Client: What surface of the target, replication factor A protein 3 from Ogataea, does my nanobody cover?

The target sequence is: MESIRVDASIISQFTKKTVRVIGKLIDKSTGAGTAIVQCNGSIQLKFQNQQALLESLTLNNWYECIGIVDTDNSVKVIQIIDFGDQISEPAVTKLVEMSHKVPELFYTSLS

The starting binder is: DVQLQASGGGSVQAGGSLRLSCVASQNIYSFDFLGWYRQVPGSQRERVALIIGDKPEYAGSVEGRFTISRDNAKNSIYLQMNNLKPEDSAVYYCRAYDSNSYWGQGTQVTVSS

The two are predicted to dock like this:
Amino acid sequence: MESIRVDASIISQFTKKTVRVIGKLIDKSTGAGTAIVQCNGSIQLKFQNQQALLESLTLNNWYECIGIVDTDNSVKVIQIIDFGDQISEPAVTKLVEMSHKVPELFYTSLS
Amino acid sequence: DVQLQASGGGSVQAGGSLRLSCVASQNIYSFDFLGWYRQVPGSQRERVALIIGDKPEYAGSVEGRFTISRDNAKNSIYLQMNNLKPEDSAVYYCRAYDSNSYWGQGTQVTVSS
Repeated sequence: MESIRVDASIISQFTKKTVRVIGKLIDKSTGAGTAIVQCNGSIQLKFQNQQALLESLTLNNWYECIGIVDTDNSVKVIQIIDFGDQISEPAVTKLVEMSHKVPELFYTSLS
Repeated sequence: DVQLQASGGGSVQAGGSLRLSCVASQNIYSFDFLGWYRQVPGSQRERVALIIGDKPEYAGSVEGRFTISRDNAKNSIYLQMNNLKPEDSAVYYCRAYDSNSYWGQGTQVTVSS
């Protein structure tokens, strides 16, 4: 079952749920174990016992993160994928919007 | 147009304290995150503290010694720095996040042994 796509504007509606976020990495802190990504707002990514993964991230690359929404625009990372630096922010914003307007095109039922 | 003005830096002997202030040109409730960063010459800026709503987060090297706080009525964030060490010497910057991010001008902190 695919995870629901969210951005910072709606993430508060999905507290404790597994979500998919896409954003540009603009800050990482190995000392705190967290990073910040941006797309239509800012979201913190938390890396619990994943220091090597955090260290591998490249500033200004785009990432897709699957994780569990914590509080205050934060996501506990389960999986993260590098999409490189050639991503259109307006396209990602539209992707998130369309995934909620036409969910049948993005999510399939398991029947 | 967001402007951040950091102040409160200075020279202090090891074990001393300083309090940094950063005043924003707009209401700070509108930002997703607020933080303090520092930079020594030849290094990247590193995050020292972040506040998300009312919940602070710290780099391990400063946890227990530094405290970030906010005063929404004064559009200000603060960094209380206690038990300062020579390795805390750096230019300190405040930063705010919404759909973009914004930097304050730096304030120098110098800790002598």

Consultant: Mostly β-strands and their adjoining loops. Numbering each chain sequentially, the target offers hydrophobic I26 and I36, acidic D27, and polar T34, S42 and Q44. Binder R47 and R95 form salt bridges with D27, and Y37 hydrogen-bonds to it. All structures and outcomes here are computed, not measured. Your starting binder is the template until a design beats it.

Client: Would D32T/E57T/A59H improve it? Binder D32 rests on target S42, E57 hydrogen-bonds to T34 and Q44, and A59 grazes G31 and A32.

Consultant: Probably not; it looks far worse. No reliable pose emerges, so new contacts are unknown. Two acidic groups go and a ring appears beside a target loop, and any of these could matter.

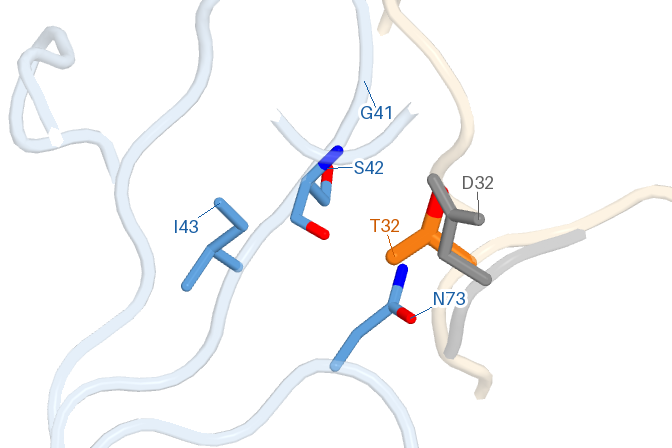
D32T overlaid on the template pose near S42, with the old side chain gray, the new one orange and target residues blue. Throughout, dashed lines are the polar contacts of just the one model drawn; the text counts only contacts that most of the models share.

Client: Tell me whether F33I/I52S/D98H affects binding. Binder F33 lies against target I36, I52 brushes Q44, and D98 has no stable partner.

Consultant: It seems to: predicted binding weakens, and the placement is uncertain. Shrinking two hydrophobic side chains may leave the surface around I36 poorly covered.

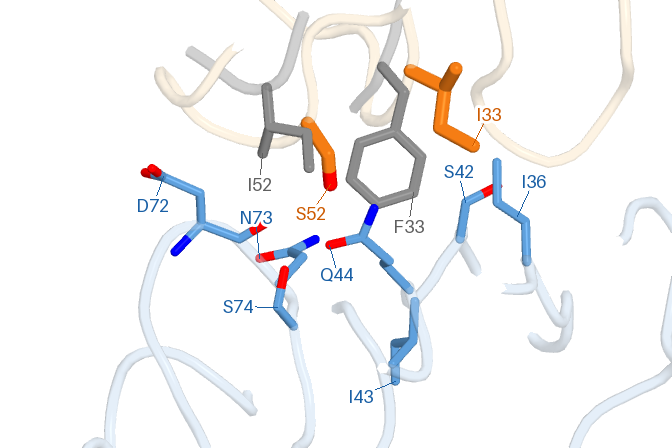
F33I/I52S overlaid near target I36 and Q44.

Client: Were the binder to carry Y58F/Y97R/S99N, how would it fare? Y58 skims target A32, Y97 leans on I26, and S99 just reaches Q38.

Consultant: Likely far worse than the template, with no dependable pose. Arginine's charge may be unwelcome beside hydrophobic I26.

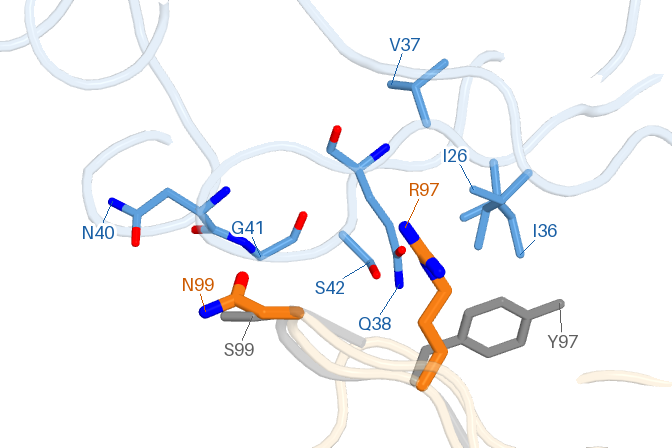
Y97R/S99N overlaid near target I26 and Q38.

Client: Would K55I/R95L/Y97E help? Binder K55 grazes target D72, R95 pairs with D27, and Y97 meets I26.

Consultant: Probably not; it looks worse, and the pose is unresolved. Leucine cannot form a salt bridge, and the new glutamate might repel D27.

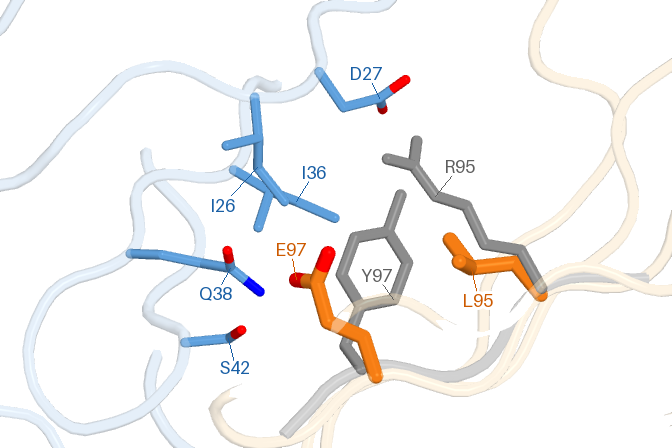
R95L/Y97E overlaid near target I26 and D27.

Client: Does D32E/R95G/Y97R affect binding? Those binder residues contact target S42, D27 and I26, respectively.

Consultant: It seems to: predicted binding weakens sharply, without a credible pose. An arginine at 97 apparently cannot stand in for R95, though the longer acid at 32 may also hurt.

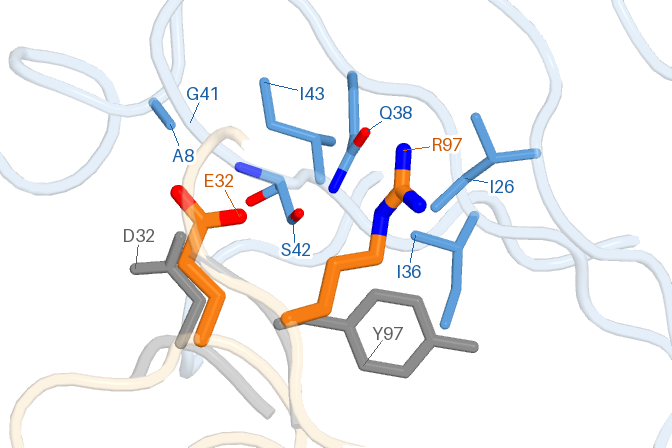
D32E/Y97R overlaid near target S42 and I26.

Client: How would E57T/S99R fare? Binder E57 bonds to target T34 and Q44, while S99 lightly touches Q38.

Consultant: Likely on par with the template, which stays. T57 keeps only the Q44 bond, and R99 forms a salt bridge with E89 on a target helix. The pose shifts, adding a bond from binder D32 to Q38 but losing the backbone bond from G60 to G31. Gains and losses may cancel.

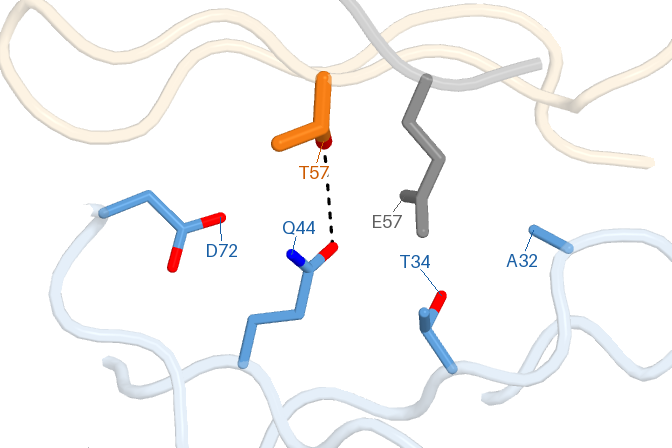
E57T near target T34 and Q44.

Client: Would F33Y/E57D/R95N be an improvement? Binder F33 covers target I36, E57 reaches T34 and Q44, and R95 engages D27.

Consultant: Probably not; it looks far worse, with no trustworthy pose. Asparagine is too short and neutral to mimic R95, so I suspect the lost salt bridge, although nothing isolates it.

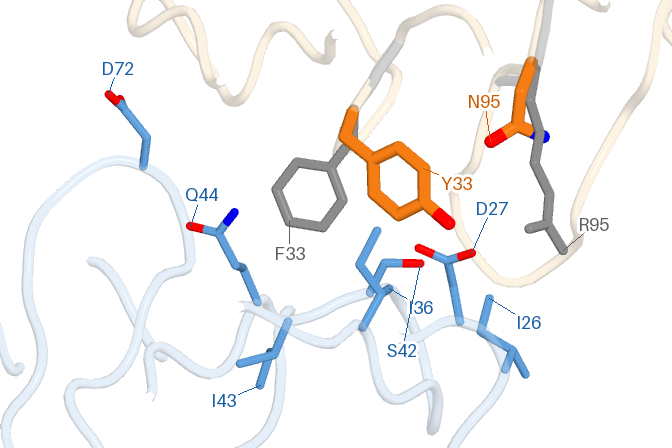
F33Y/R95N overlaid near target I36 and D27.

Client: Tell me whether F33V/S99D matters. Binder F33 sits on target I36, and S99 skims Q38.

Consultant: It seems to: predicted binding falls steeply, and no clear pose forms. Valine offers I36 less surface, but the added acid could contribute too.

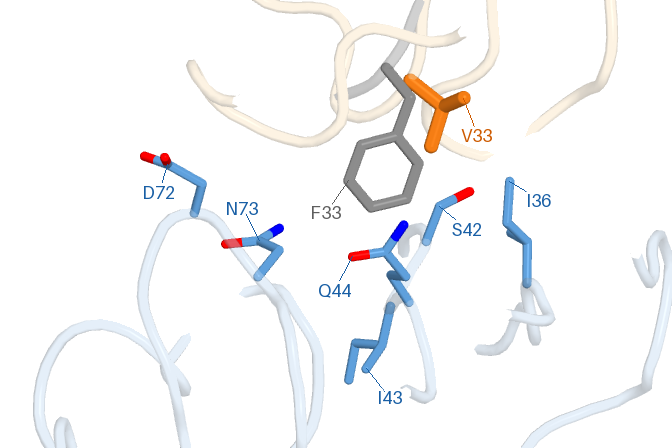
F33V overlaid near target I36.

Client: How would F33N/Y97S compare? The binder's two rings lie against target I36 and I26.

Consultant: Likely far worse, with uncertain placement. Small polar groups replace both rings at once, plausibly leaving the isoleucine patch uncovered.

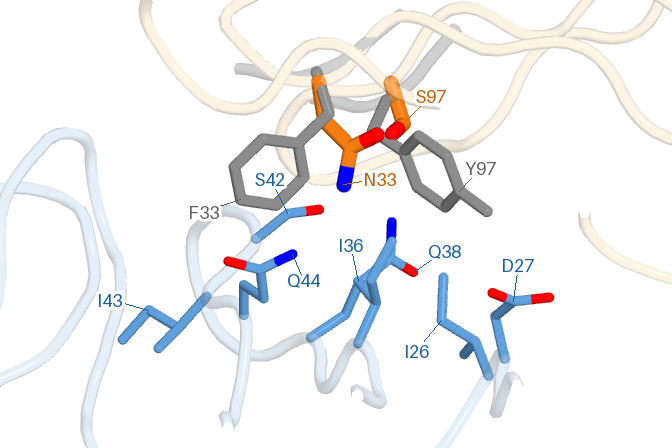
F33N/Y97S overlaid near target I36 and I26.

Client: Would D32N/F33Q/D98G make it better? Binder D32 touches target S42 and F33 touches I36; D98 has no lasting contact.

Consultant: Probably not; it looks far worse and has no settled pose. Glutamine's amide seems a poor partner for I36, and removing two charges may add to the cost.

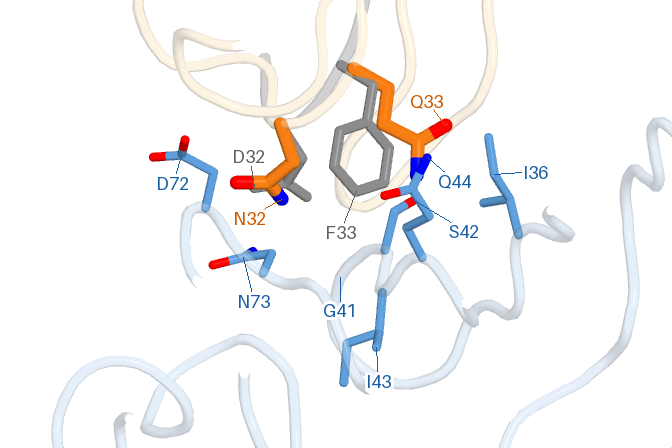
D32N/F33Q overlaid near target S42 and I36.

Client: Does D32S/Y97V/S99V change binding? The original binder residues meet target S42, I26 and, faintly, Q38.

Consultant: It seems to: predicted binding drops greatly, leaving no pose to interpret. Serine loses the carboxylate at 32, and two β-branched valines might reshape CDR3.

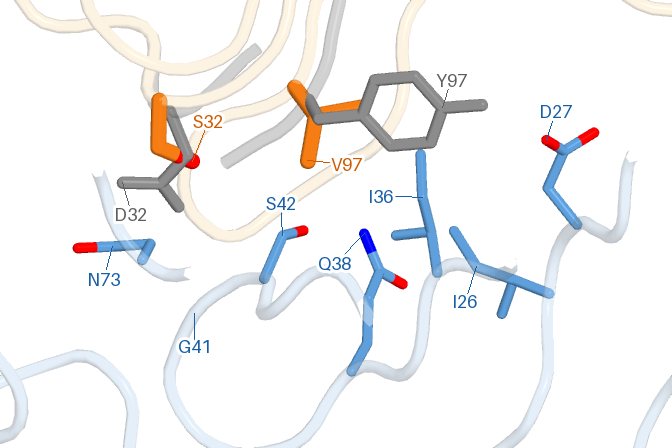
D32S/Y97V overlaid near target S42 and I26.

Client: How would the binder fare with D98T/S101L? Neither CDR3 residue consistently touches the target.

Consultant: Likely far worse, with no reliable pose. The contacts don't explain this; perhaps these residues support the loop's shape.

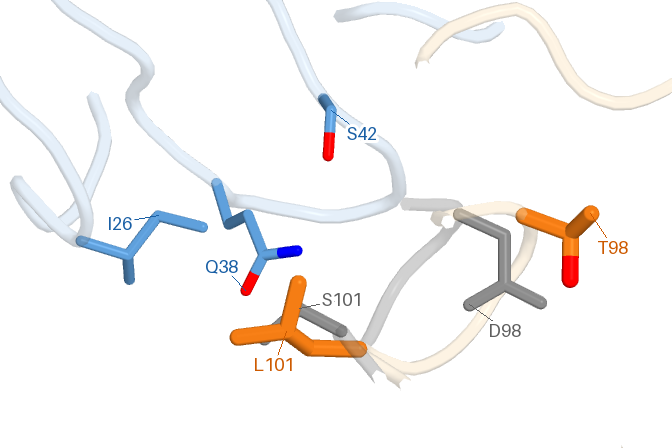
D98T/S101L overlaid, with target I26, Q38 and S42.

Client: Would D32Y/Y97E help? Binder D32 adjoins target S42, and Y97 rests on I26.

Consultant: Probably not; it looks far worse, and the pose is undetermined. Tyrosine may crowd S42, while glutamate puts charge beside a hydrophobic residue.

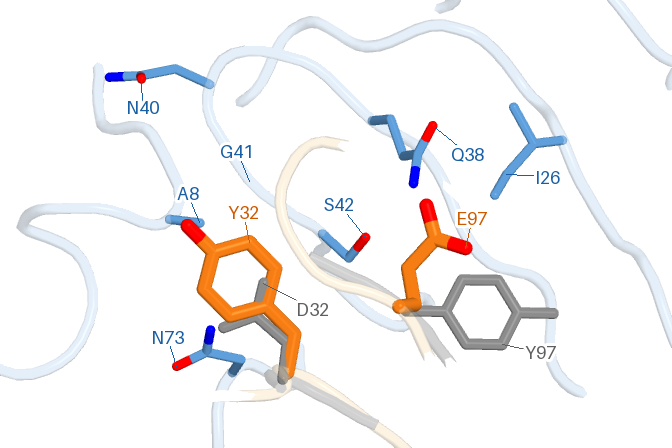
D32Y/Y97E overlaid near target S42 and I26.

Client: Tell me whether Y58F/A59L affects binding. Both binder residues brush target A32, and A59 also grazes G31.

Consultant: It seems to: predicted binding weakens. Neither replacement holds a contact. Binder D98 gains a backbone bond to target S42 and S99 meets N40, but R47 leaves S29 and the G60 backbone bond to G31 breaks. Leucine may be too bulky for that close approach.

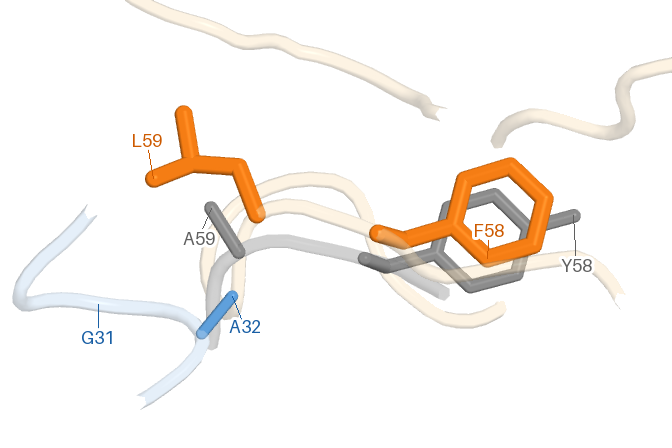
Y58F/A59L beside target G31 and A32.

Client: How would F33I/A59G do? Binder F33 contacts target I36, and A59 skims G31 and A32.

Consultant: Likely worse than the template. In a shifted pose, I33 touches both I26 and I36, G59 grazes S29, and D32 bonds to Q38. However, binder L50 leaves I36 and E57 loses both hydrogen bonds, which may outweigh the gains.

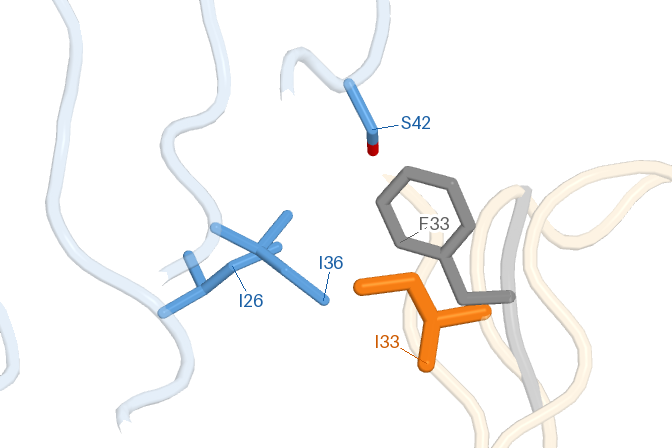
F33I near target I26 and I36, with the old binder laid onto the new pose.

Client: Would F33P/S99E improve things? Again, binder F33 lies on target I36 and S99 brushes Q38.

Consultant: Probably not; it looks unchanged, so the template stays. The pose moves: P33 sits on I26 and E99 grazes K24. Binder R47 trades S29 for I36 and D32 gains a bond to Q38, while L50 loses I36 and E57 its T34 bond. Position 33 apparently need not be aromatic if the binder can resettle.

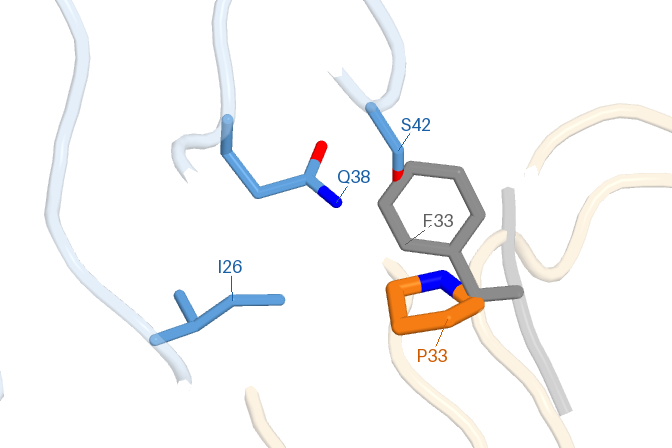
F33P near target I26, with the old binder laid onto the new pose.

Client: Does I52M/K55N/E57T affect binding? In CDR2, I52 skims target Q44, K55 barely reaches D72, and E57 bonds to T34 and Q44.

Consultant: It seems to: predicted binding improves greatly, making this the new template. M52 lies against I36, N55 against D72, and T57 keeps the Q44 bond. Flexible methionine may fill space that branched isoleucine cannot, and compact asparagine may fit D72 more closely. E57T also appeared in an unchanged and a much poorer design, so no single mutation earns the credit.

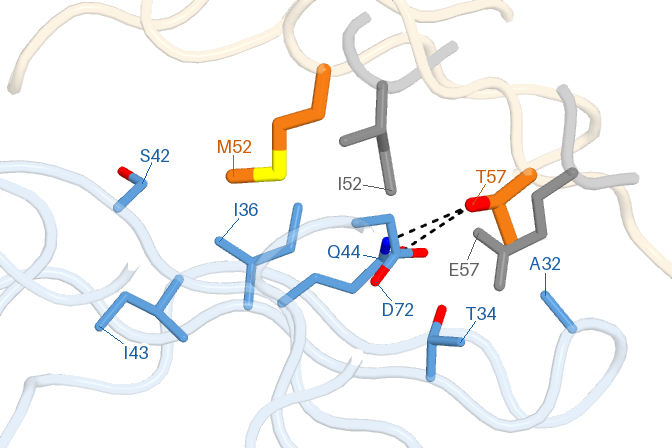
I52M/E57T near target I36, T34 and Q44.

Client: Were this template to carry F33R/L50V/M52L, how would it fare? All three binder residues touch target I36, and F33 now reaches I26 too.

Consultant: Likely far worse, with no convincing pose, so the template stands. Adding charge and shortening two side chains plausibly disrupts the hydrophobic cluster around I36.

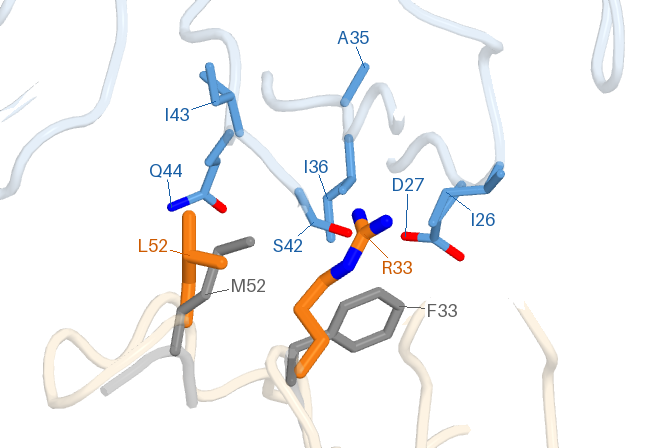
F33R/M52L overlaid near target I26 and I36.

Client: Would Y97G/S99R make the binder better? In the template, Y97 lies against target I26 and Q38, and S99 hydrogen-bonds to Q38.

Consultant: Probably, yes, and both mutations carry forward. G97 has no stable contact, R99 forms a salt bridge with E89, and M52 gains contact with Q44. The bridge may repay the lost ring, or glycine may let CDR3 adjust. S99R earlier accompanied no net gain, so context probably matters. Since Y97 is dispensable here, losing its ring need not explain the earlier setbacks.

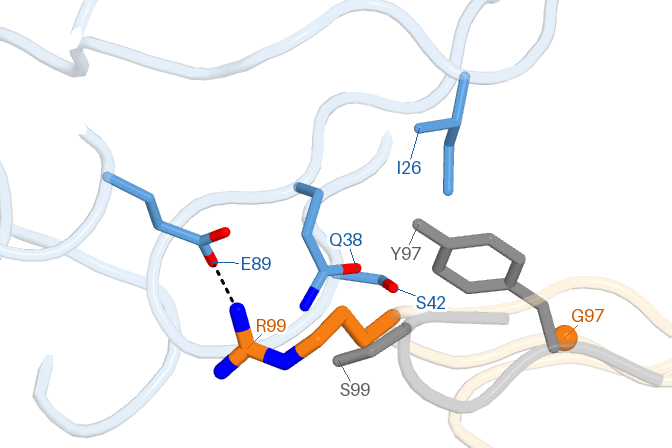
Y97G/S99R near target I26, Q38 and E89.

Client: Which design is best overall?

Consultant: The one carrying I52M/K55N/E57T/Y97G/S99R. Its modelled interface is confident, and it is predicted to bind far better than the start.

Its sequence is: DVQLQASGGGSVQAGGSLRLSCVASQNIYSFDFLGWYRQVPGSQRERVALIMGDNPTYAGSVEGRFTISRDNAKNSIYLQMNNLKPEDSAVYYCRAGDRNSYWGQGTQVTVSS

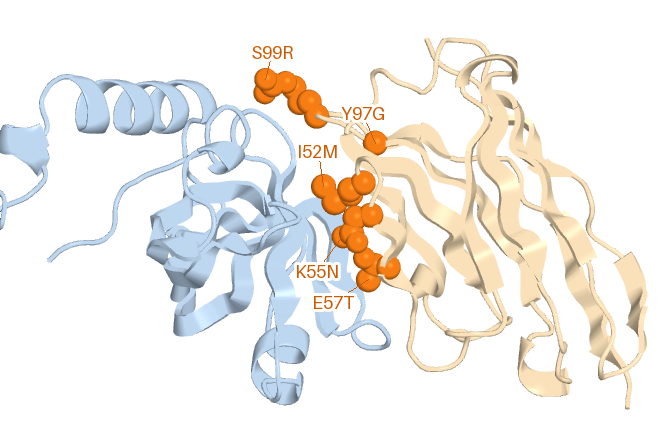
The final complex, with the target pale blue, the binder pale orange and side chains changed from the start as orange spheres.

Client: So what does this target want from a binder?

Consultant: The predictions favor surrounding target D27 with binder R47, R95 and Y37, and covering I26 and I36 with nonpolar side chains such as F33 and L50. Around that core, they favor D32 hydrogen-bonding to S42, flexible M52 against S42 and Q44, and compact polar N55 and T57 bonding to D72 and Q44. Small A59 and G60 suit the close approach to G31, while R99, alongside G97, reaches acidic E89.

They argue against replacing R95 or D32, putting polar or charged groups at 33, placing a charge at 97, or adding bulk at 59. Changes at D98 also accompany poorer predictions, despite its lack of contacts in the starting design. Mutations always came in groups, so each preference remains an inference.